Researcher: The target is a BAG domain protein from Ceratobasidiaceae: MQVISAAPWGSYAEYVHGMFQRTTHDSEWNLCQTASRTDPTEAHNDIQEALAELESRVDTFHFPDSLDFQQAPANGQVPQLADTKRNTAVNEHYKKLEELSNRLQRIKTKGDEAVRSSKADAIAQVQEELEELERRKMAVWHNVSLLMGR

The starting design is a 94-residue minibinder: SNPELDQLYREILEAAREYRAARAEYLRAKAQARGRSREELRELLRLSQTVMDYGAKVKRLTRRFAFLLKFSPARRSPRYRARLREGERLARQV

This is the structural model for those sequences.
């Protein structure tokens, strides 16, 4: 997806960096604050790095048309994925998204509202991708269930 | 006026149209399939994946629009805020 995977994410990161560069050049404020406390630019860069990794993983991940499920429980619940070679890409994608969420949660905002808002937004984006994976897993299971009940 | 936001809004609307078209195709195929053949069920899965792709696209584009607007000089513009609300409405429907 040309606009989502390349230009918008790249333009987004460049746009945010331009804002911080202008603030640095346009204000004595940044010189004083850089010397004495946590620089909001550092936290913002950390958030940007996580979002760039999220974009890269989402853009390159291809959800498979088949999955290996563990044995279905008798109550009809969706079984968990088996730990097989076929499932490696999906299981790794889950793991990496969870690691991104944990990484974002560890970023210290120290009361900076812009950083706090950006961090919350980034965590929500990672969570939405985890939910999207779950929806796709459930769609595959539903299809498998129909085939088995034939 | 913000050309990047203008373009992004057009892309949201296009992705929403693509979602609706893909969903209509999926529903037609589902109504015609009797659930009898492996080929029919595999095609339904493929079509459902396409619907999910466009739904995710609407959501991702809308979030990008929201972020860019938040850090834009146009952040208080009623026009762009209305477009954000429309994108958010479309994203909830997918």
């Amino acid at each position: 997806m040309q606009v989502i995977s390349a230009a918008p994410w790249g333009s987004y990161a460049e746009y945010v960096h331009g804002m911080f560069q202008r603030t640095t050049h346009d204000s004595e404020w940044n010189l004083c604050q850089t010397a004495s406390r946590t620089d909001p630019t550092e936290a913002h860069n950390d958030i940007q790095e996580a979002l760039a990794e999220l974009e890269s993983r989402v853009d390159t991940f291809h959800f498979p048309d088949s999955l290996d499920f563990q044995q279905a429980p008798a109550n009809g619940q969706v079984p968990q994925l088996a730990d097989t070679k076929r499932n490696t890409a999906v299981n790794e994608h889950y793991k990496k998204l969870e690691e991104l969420s944990n990484r974002l949660q560890r970023i210290k905002t120290k009361g900076d509202e812009a950083v706090r808002s950006s961090k919350a937004d980034a965590i929500a984006q990672v969570q939405e991708e985890l939910e999207e994976l779950e929806r796709r897993k459930m769609a595959v299971w539903h299809n498998v269930s129909l085939l088995m009940g034939r | 006026s913000n050309p990047e936001l203008d373009q992004l809004y057009r892309e949201i609307l296009e992705a929403a149209r693509e979602y609706r078209a893909a969903r209509a195709e999926y529903l037609r195929a589902k109504a015609q399939a009797r659930g009898r053949s492996r080929e029919e069920l595999r095609e339904l899965l493929r079509l459902s994946q396409t619907v999910m792709d466009y739904g995710a696209k609407v959501k991702r584009l809308t979030r990008r629009f929201a972020f860019l607007l938040k850090f834009s000089p146009a952040r208080r513009s009623p026009r762009y805020r209305a477009r954000l609300r429309e994108g958010e409405r479309l994203a909830r429907q997918v």

Where do they meet?

Modeller: The binder's second helix lies along a largely helical surface, from target Tyr12 and Tyr15, past acidic Glu128, Glu129 and Glu132, to Arg136, Val140 and Leu147. All structures and effects of sequence changes here are inferred by computation, not measured. Each candidate is compared with the template, the best design so far.

Researcher: Would R38K+K57R be predicted to bind better or worse than the start?

Modeller: About the same, so the template stays. Binder Lys38 rests against target Leu147 as the arginine did, and position 57 has no lasting contact either way.

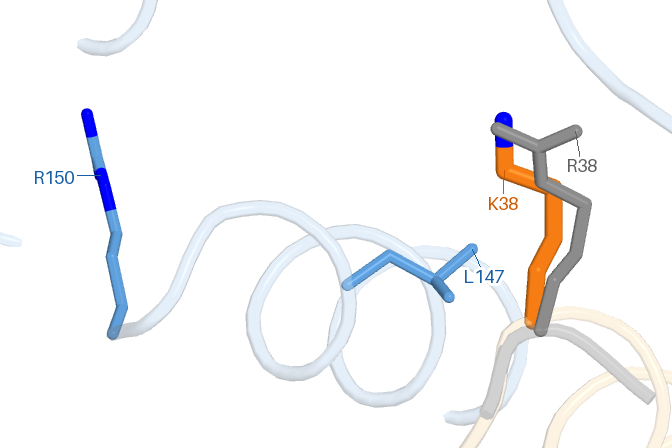
R38K beside target Leu147 and Arg150, with the old side chain gray, the new one orange and target residues blue. Dashes in these pictures mark polar contacts in a single prediction; the description keeps to bonds found in a majority of the models.

Researcher: What would you expect R64Q+L68H to do?

Modeller: Probably weaken binding, so it is dropped. Binder Arg64 lay against target Pro8 and Leu68 grazed target Tyr15. Neither new residue keeps a steady contact, and either loss could matter.

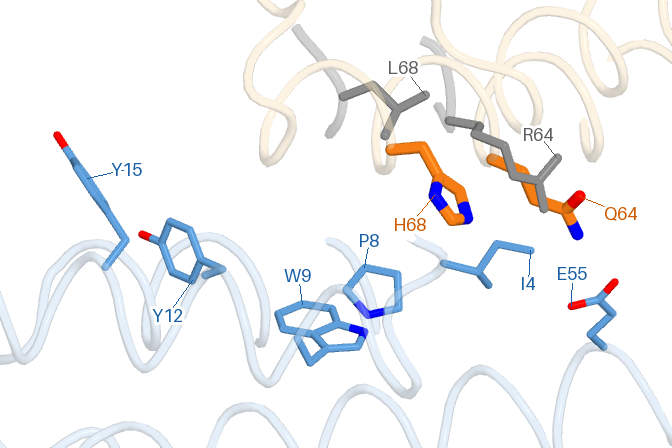
R64Q+L68H with target Pro8, Tyr12, Tyr15 and Glu55.

Researcher: What's the verdict on M52I?

Modeller: Unfavourable, with much weaker predicted binding. Binder Met52 touches target Arg136 and Ala139, whereas isoleucine keeps only Arg136. The shorter, branched side chain may fit less well, and a new contact between binder Phe71 and target Ser118 doesn't compensate.

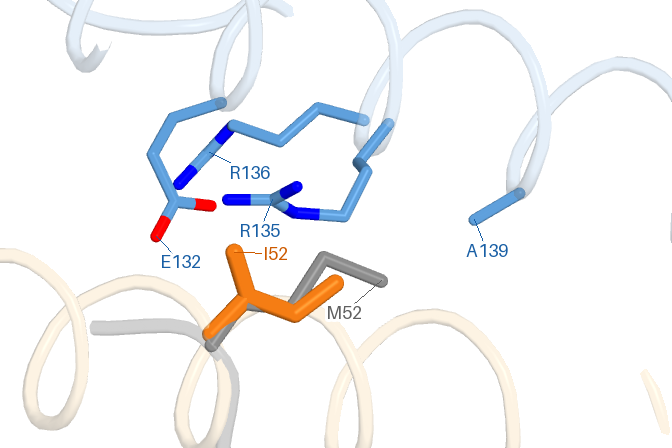
M52I among target Glu132, Arg135, Arg136 and Ala139.

Researcher: Does L68A+F71R come out better or worse?

Modeller: Better in the prediction, and it becomes the template. Binder Ala68 gives up a marginal contact, while position 71 trades target Tyr15 and Met19 for a hydrogen bond to His44. The pose shifts: binder Arg64 meets target Glu55 and forms a salt bridge with Asp59, and binder Phe67 moves from target Tyr12 to Ser118. The new seating may explain the gain, but neither replacement can be credited alone.

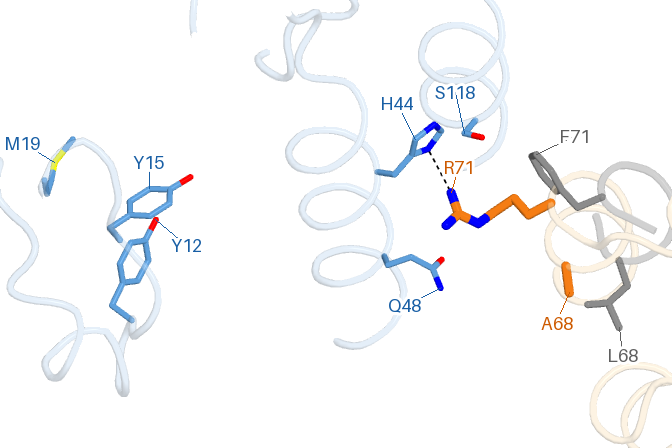
L68A+F71R with target Tyr15, Met19, His44 and Ser118.

Researcher: What do you expect from R60H?

Modeller: Probably far weaker binding. Binder Arg60 lies against target Val58 and forms a salt bridge with Glu129. Histidine is shorter and mostly neutral, so it likely cannot do both, and no reliable pose emerges.

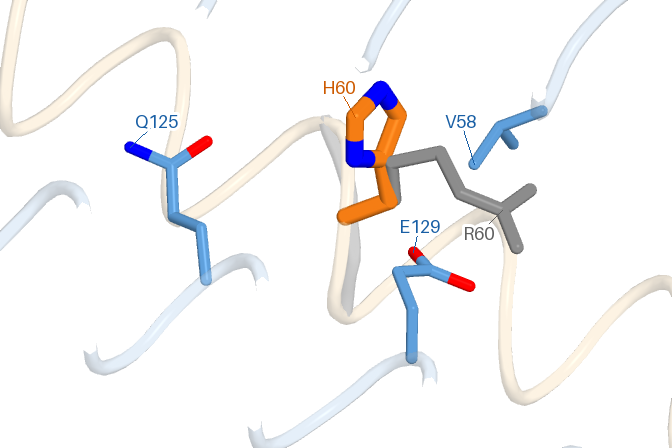
R60H laid onto the earlier pose, near target Val58, Gln125 and Glu129.

Researcher: And the verdict on R36W+L41V?

Modeller: Unfavourable, with weaker modelled binding. Binder Trp36 leans on target Arg150 where arginine made a backbone hydrogen bond. Binder Val41 still touches target Asn143 and Leu147, but loses Leu146 and the backbone bond to Asn143. The pose also shifts, separating binder Arg64 from target Asp59. Either replacement could be responsible.

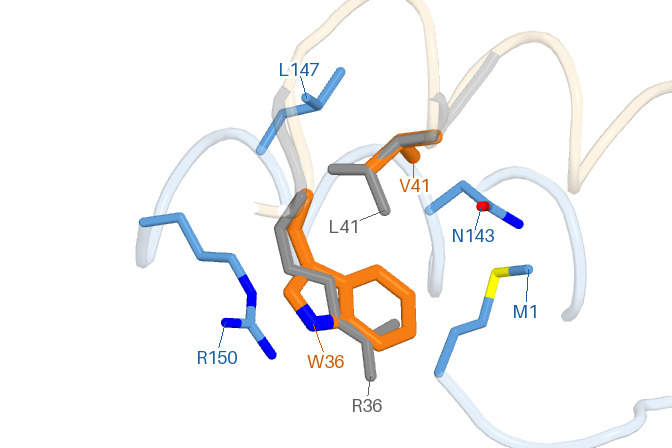
R36W+L41V near target Asn143, Leu147 and Arg150, with the old binder laid onto the new pose.

Researcher: Would R60W do better or worse than the template?

Modeller: Far worse, by prediction. The tryptophan touches target Leu54, Glu55, Val58 and Glu129 and hydrogen-bonds to Asp59, but cannot form arginine's salt bridge. The binder shifts, gaining some contacts while its Arg38 and Leu41 lose others around target Leu146 and Leu147. Together with histidine, this suggests that a long, positive side chain matters more here than bulk.

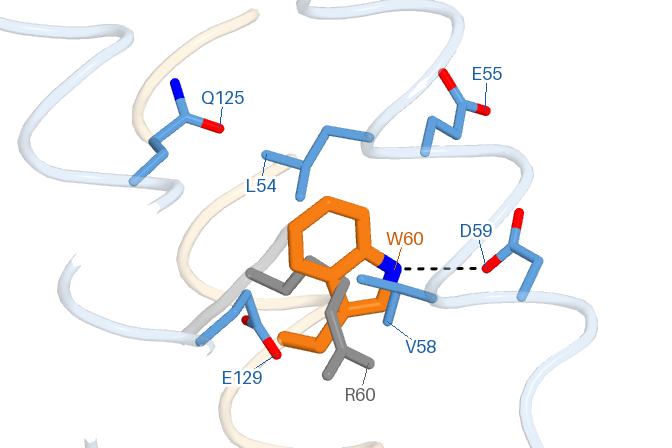
R60W among target Leu54, Glu55, Val58, Asp59 and Glu129.

Researcher: What should D53E do to predicted binding, if anything?

Modeller: Probably strengthen it, so it joins the template. Binder Asp53 had a salt bridge with target Arg136, which the longer glutamate only brushes. Meanwhile binder Gln49 gains contact with target Phe63 and a hydrogen bond to the Arg136 backbone. That may help, though the contacts at 53 don't explain the improvement.

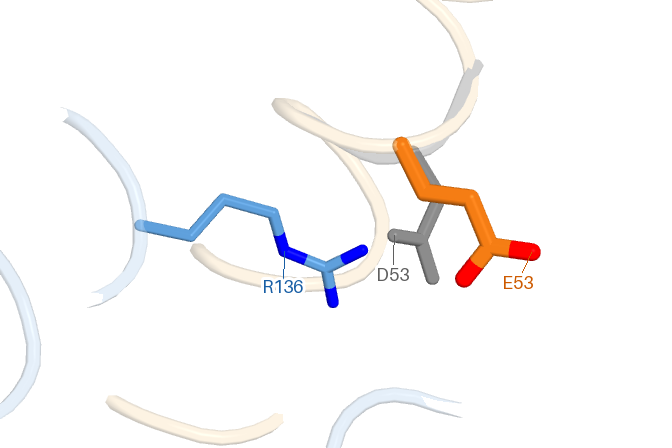
D53E beside target Arg136, with the old binder laid onto the new pose.

Researcher: What's the call on P3V+R60V?

Modeller: Strongly unfavourable in the model, with no dependable pose. Binder Pro3, in the first helix, had no steady contact, while Arg60 held target Val58 and Glu129. The earlier replacements at 60 make losing arginine the likelier cause, although this pair doesn't isolate it.

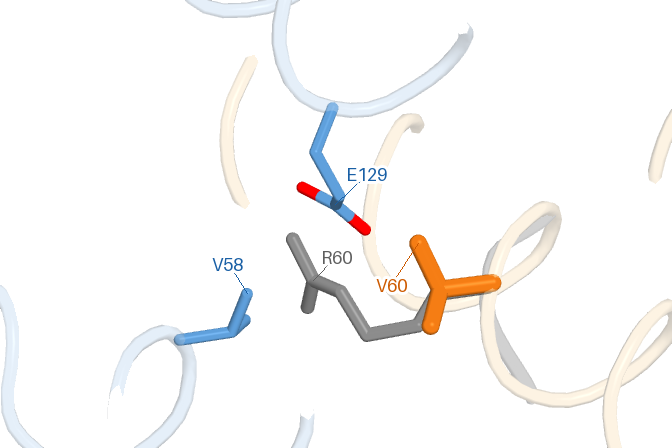
R60V laid onto the earlier pose, near target Val58 and Glu129.

Researcher: Is Q49E+F67K better or worse?

Modeller: Predicted to be far worse, and the binder cannot be placed with confidence. Its Gln49 touched target Phe63 and hydrogen-bonded to both the side chain and backbone of Arg136. Its Phe67 sat against target Leu51, Ser118 and Asp121. Glutamate lacks the amide's hydrogen-bond donor and lysine lacks the ring, so both are plausible causes.

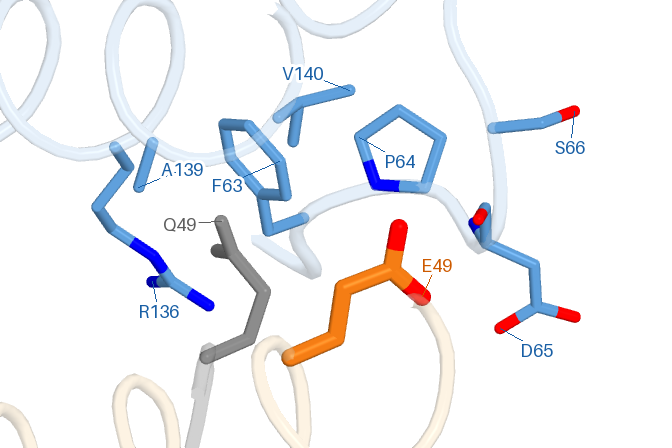
Q49E with target Phe63, Asp65, Arg136 and Val140.

Researcher: What would you expect of M52Y+R71E?

Modeller: Probably much weaker binding, with no trustworthy pose. Binder Met52 fitted against target Arg135, Arg136 and Ala139, where a rigid ring may be awkward. Binder Arg71, by now hydrogen-bonded to target Ser118, has its charge reversed. The two effects can't be separated.

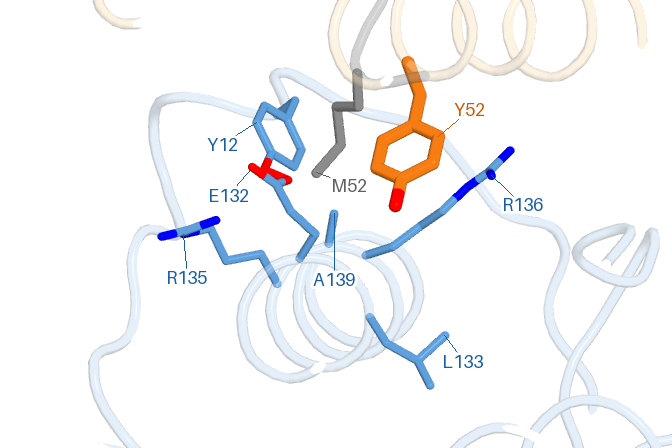
M52Y among target Glu132, Arg135, Arg136 and Ala139.

Researcher: What's the verdict on Q49E+K59E?

Modeller: Very unfavourable for predicted binding, and the pose is uncertain. Binder Lys59 sat near the like charge of target Arg135 but formed a salt bridge with Glu128, which glutamate would repel. The amide at binder position 49 is lost again too, though never on its own, so the blame remains open.

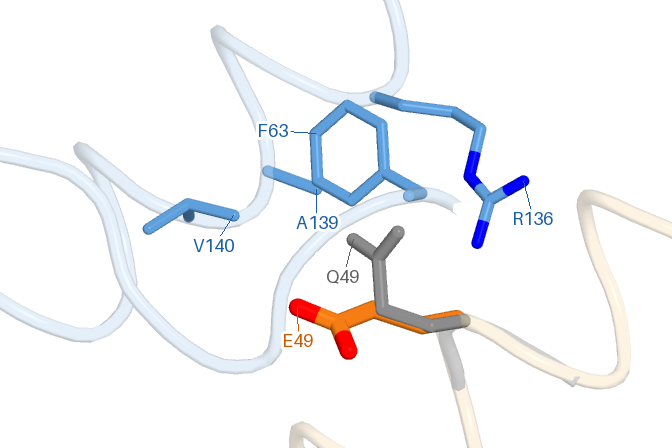
Q49E laid onto the earlier pose, near target Phe63, Arg136 and Val140.

Researcher: Would M52E fare better or worse?

Modeller: Far worse, as modelled. Glutamate gains a salt bridge with target Arg135, but sits near negative Glu132 and gives up methionine's packing. Binder Gln49 also loses target Phe63, and binder Phe67 loses target Asp121. Taken with isoleucine and tyrosine, this suggests the spot suits a flexible, unbranched, nonpolar side chain.

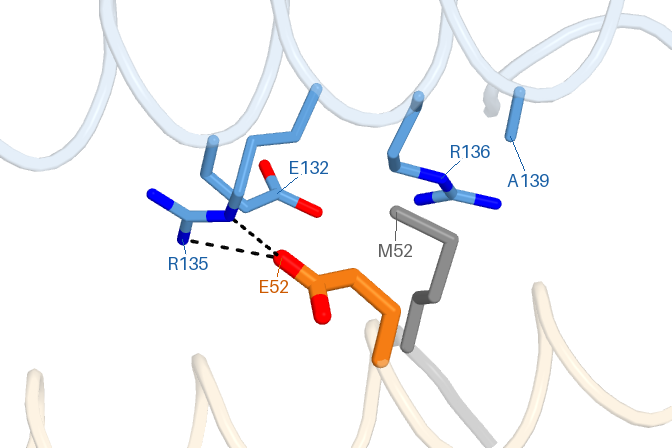
M52E among target Glu132, Arg135, Arg136 and Ala139.

Researcher: What do you expect L45F+R71Y to do?

Modeller: Probably strengthen binding, making it the new template. Binder Phe45 keeps leucine's contacts with target Val140 and Asn143 and adds Ala139. Where binder Arg71 bonded only to target Ser118, tyrosine nestles against Tyr12, Tyr15 and Ser118 and hydrogen-bonds to Ser117, Asp121 and the Ser118 backbone. A ring with a hydroxyl seems suited to that mixed aromatic and polar patch, though the credit can't be divided.

Elsewhere, binder Glu4 bonds to target Ser11 and binder Glu53 forms a salt bridge with target Arg136. Binder Leu41 and Gln49 lose their backbone bonds, and the latter leaves target Phe63.

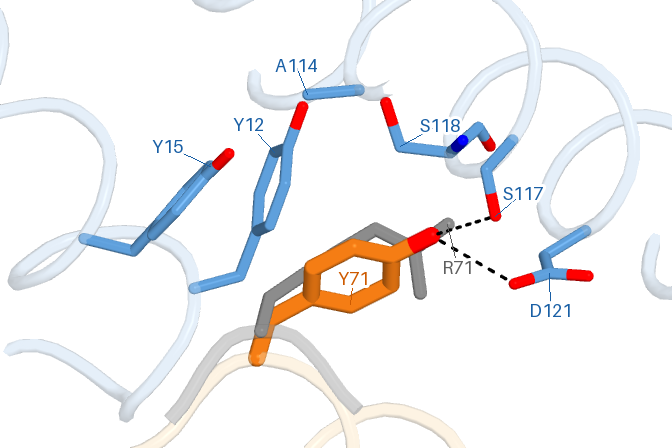
R71Y with target Tyr12, Tyr15, Ser117, Ser118 and Asp121.

Researcher: And the verdict on Q49K+K70L?

Modeller: Unfavourable, with far weaker expected binding and no settled pose. Binder Lys49 would put a positive charge by target Arg136, glutamine's hydrogen-bond partner. Binder Leu70 can make neither lysine's hydrogen bond to target Ser117 nor its salt bridge with Asp121. Either could account for it.

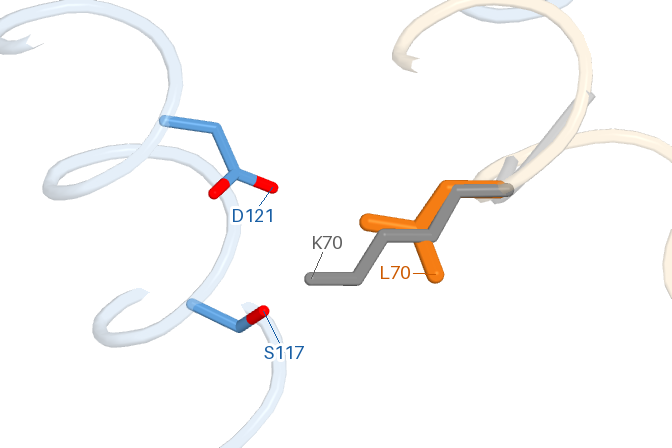
K70L laid onto the earlier pose, near target Ser117 and Asp121.

Researcher: Which design is best overall?

Modeller: The one carrying L45F+D53E+L68A+F71Y relative to the start. It is predicted to bind far better, with a confidently modelled interface.

Its sequence is: SNPELDQLYREILEAAREYRAARAEYLRAKAQARGRSREELRELFRLSQTVMEYGAKVKRLTRRFAFALKYSPARRSPRYRARLREGERLARQV

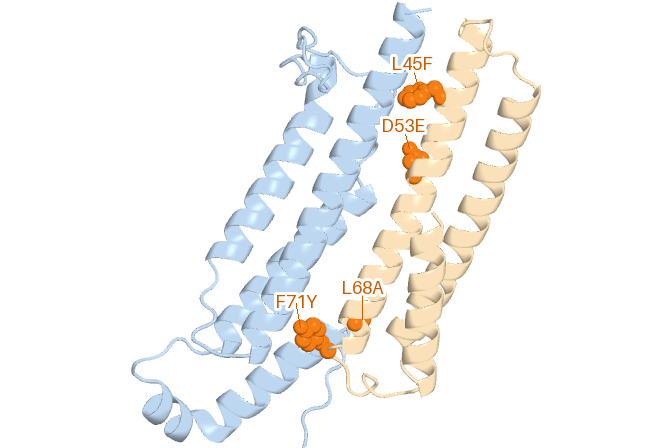
The final complex, with the target pale blue, the binder pale orange and side chains differing from the start as orange spheres.

Researcher: So what does this target want from a binder?

Modeller: The predictions favour a helix with positive residues facing the target's acidic stretch. The clearest case is binder Arg60, against target Val58 and Glu129. Around it, binder Lys59 pairs with target Glu132, binder Arg63 with target Glu128 and Glu129, and binder Arg64 with target Glu55 and Asp59. Beside target Arg136, they favour binder Met52 for packing, Gln49 for hydrogen bonding and glutamate at 53.

Support at the ends comes from paired replacements and is less certain. At one end, binder Leu41 and Phe45 cover the target's surface from Ala139 to Leu147. At the other, binder Phe67 and Tyr71 meet target Tyr12 and Ser118, with binder Lys70 holding target Asp121.

The predictions argue against giving up the binder's Arg60, against branched or acidic residues at 52 and, more tentatively, against a ring there or a charge at 49. An extra salt bridge or a wider contact is no guarantee when it displaces a side chain that already fits.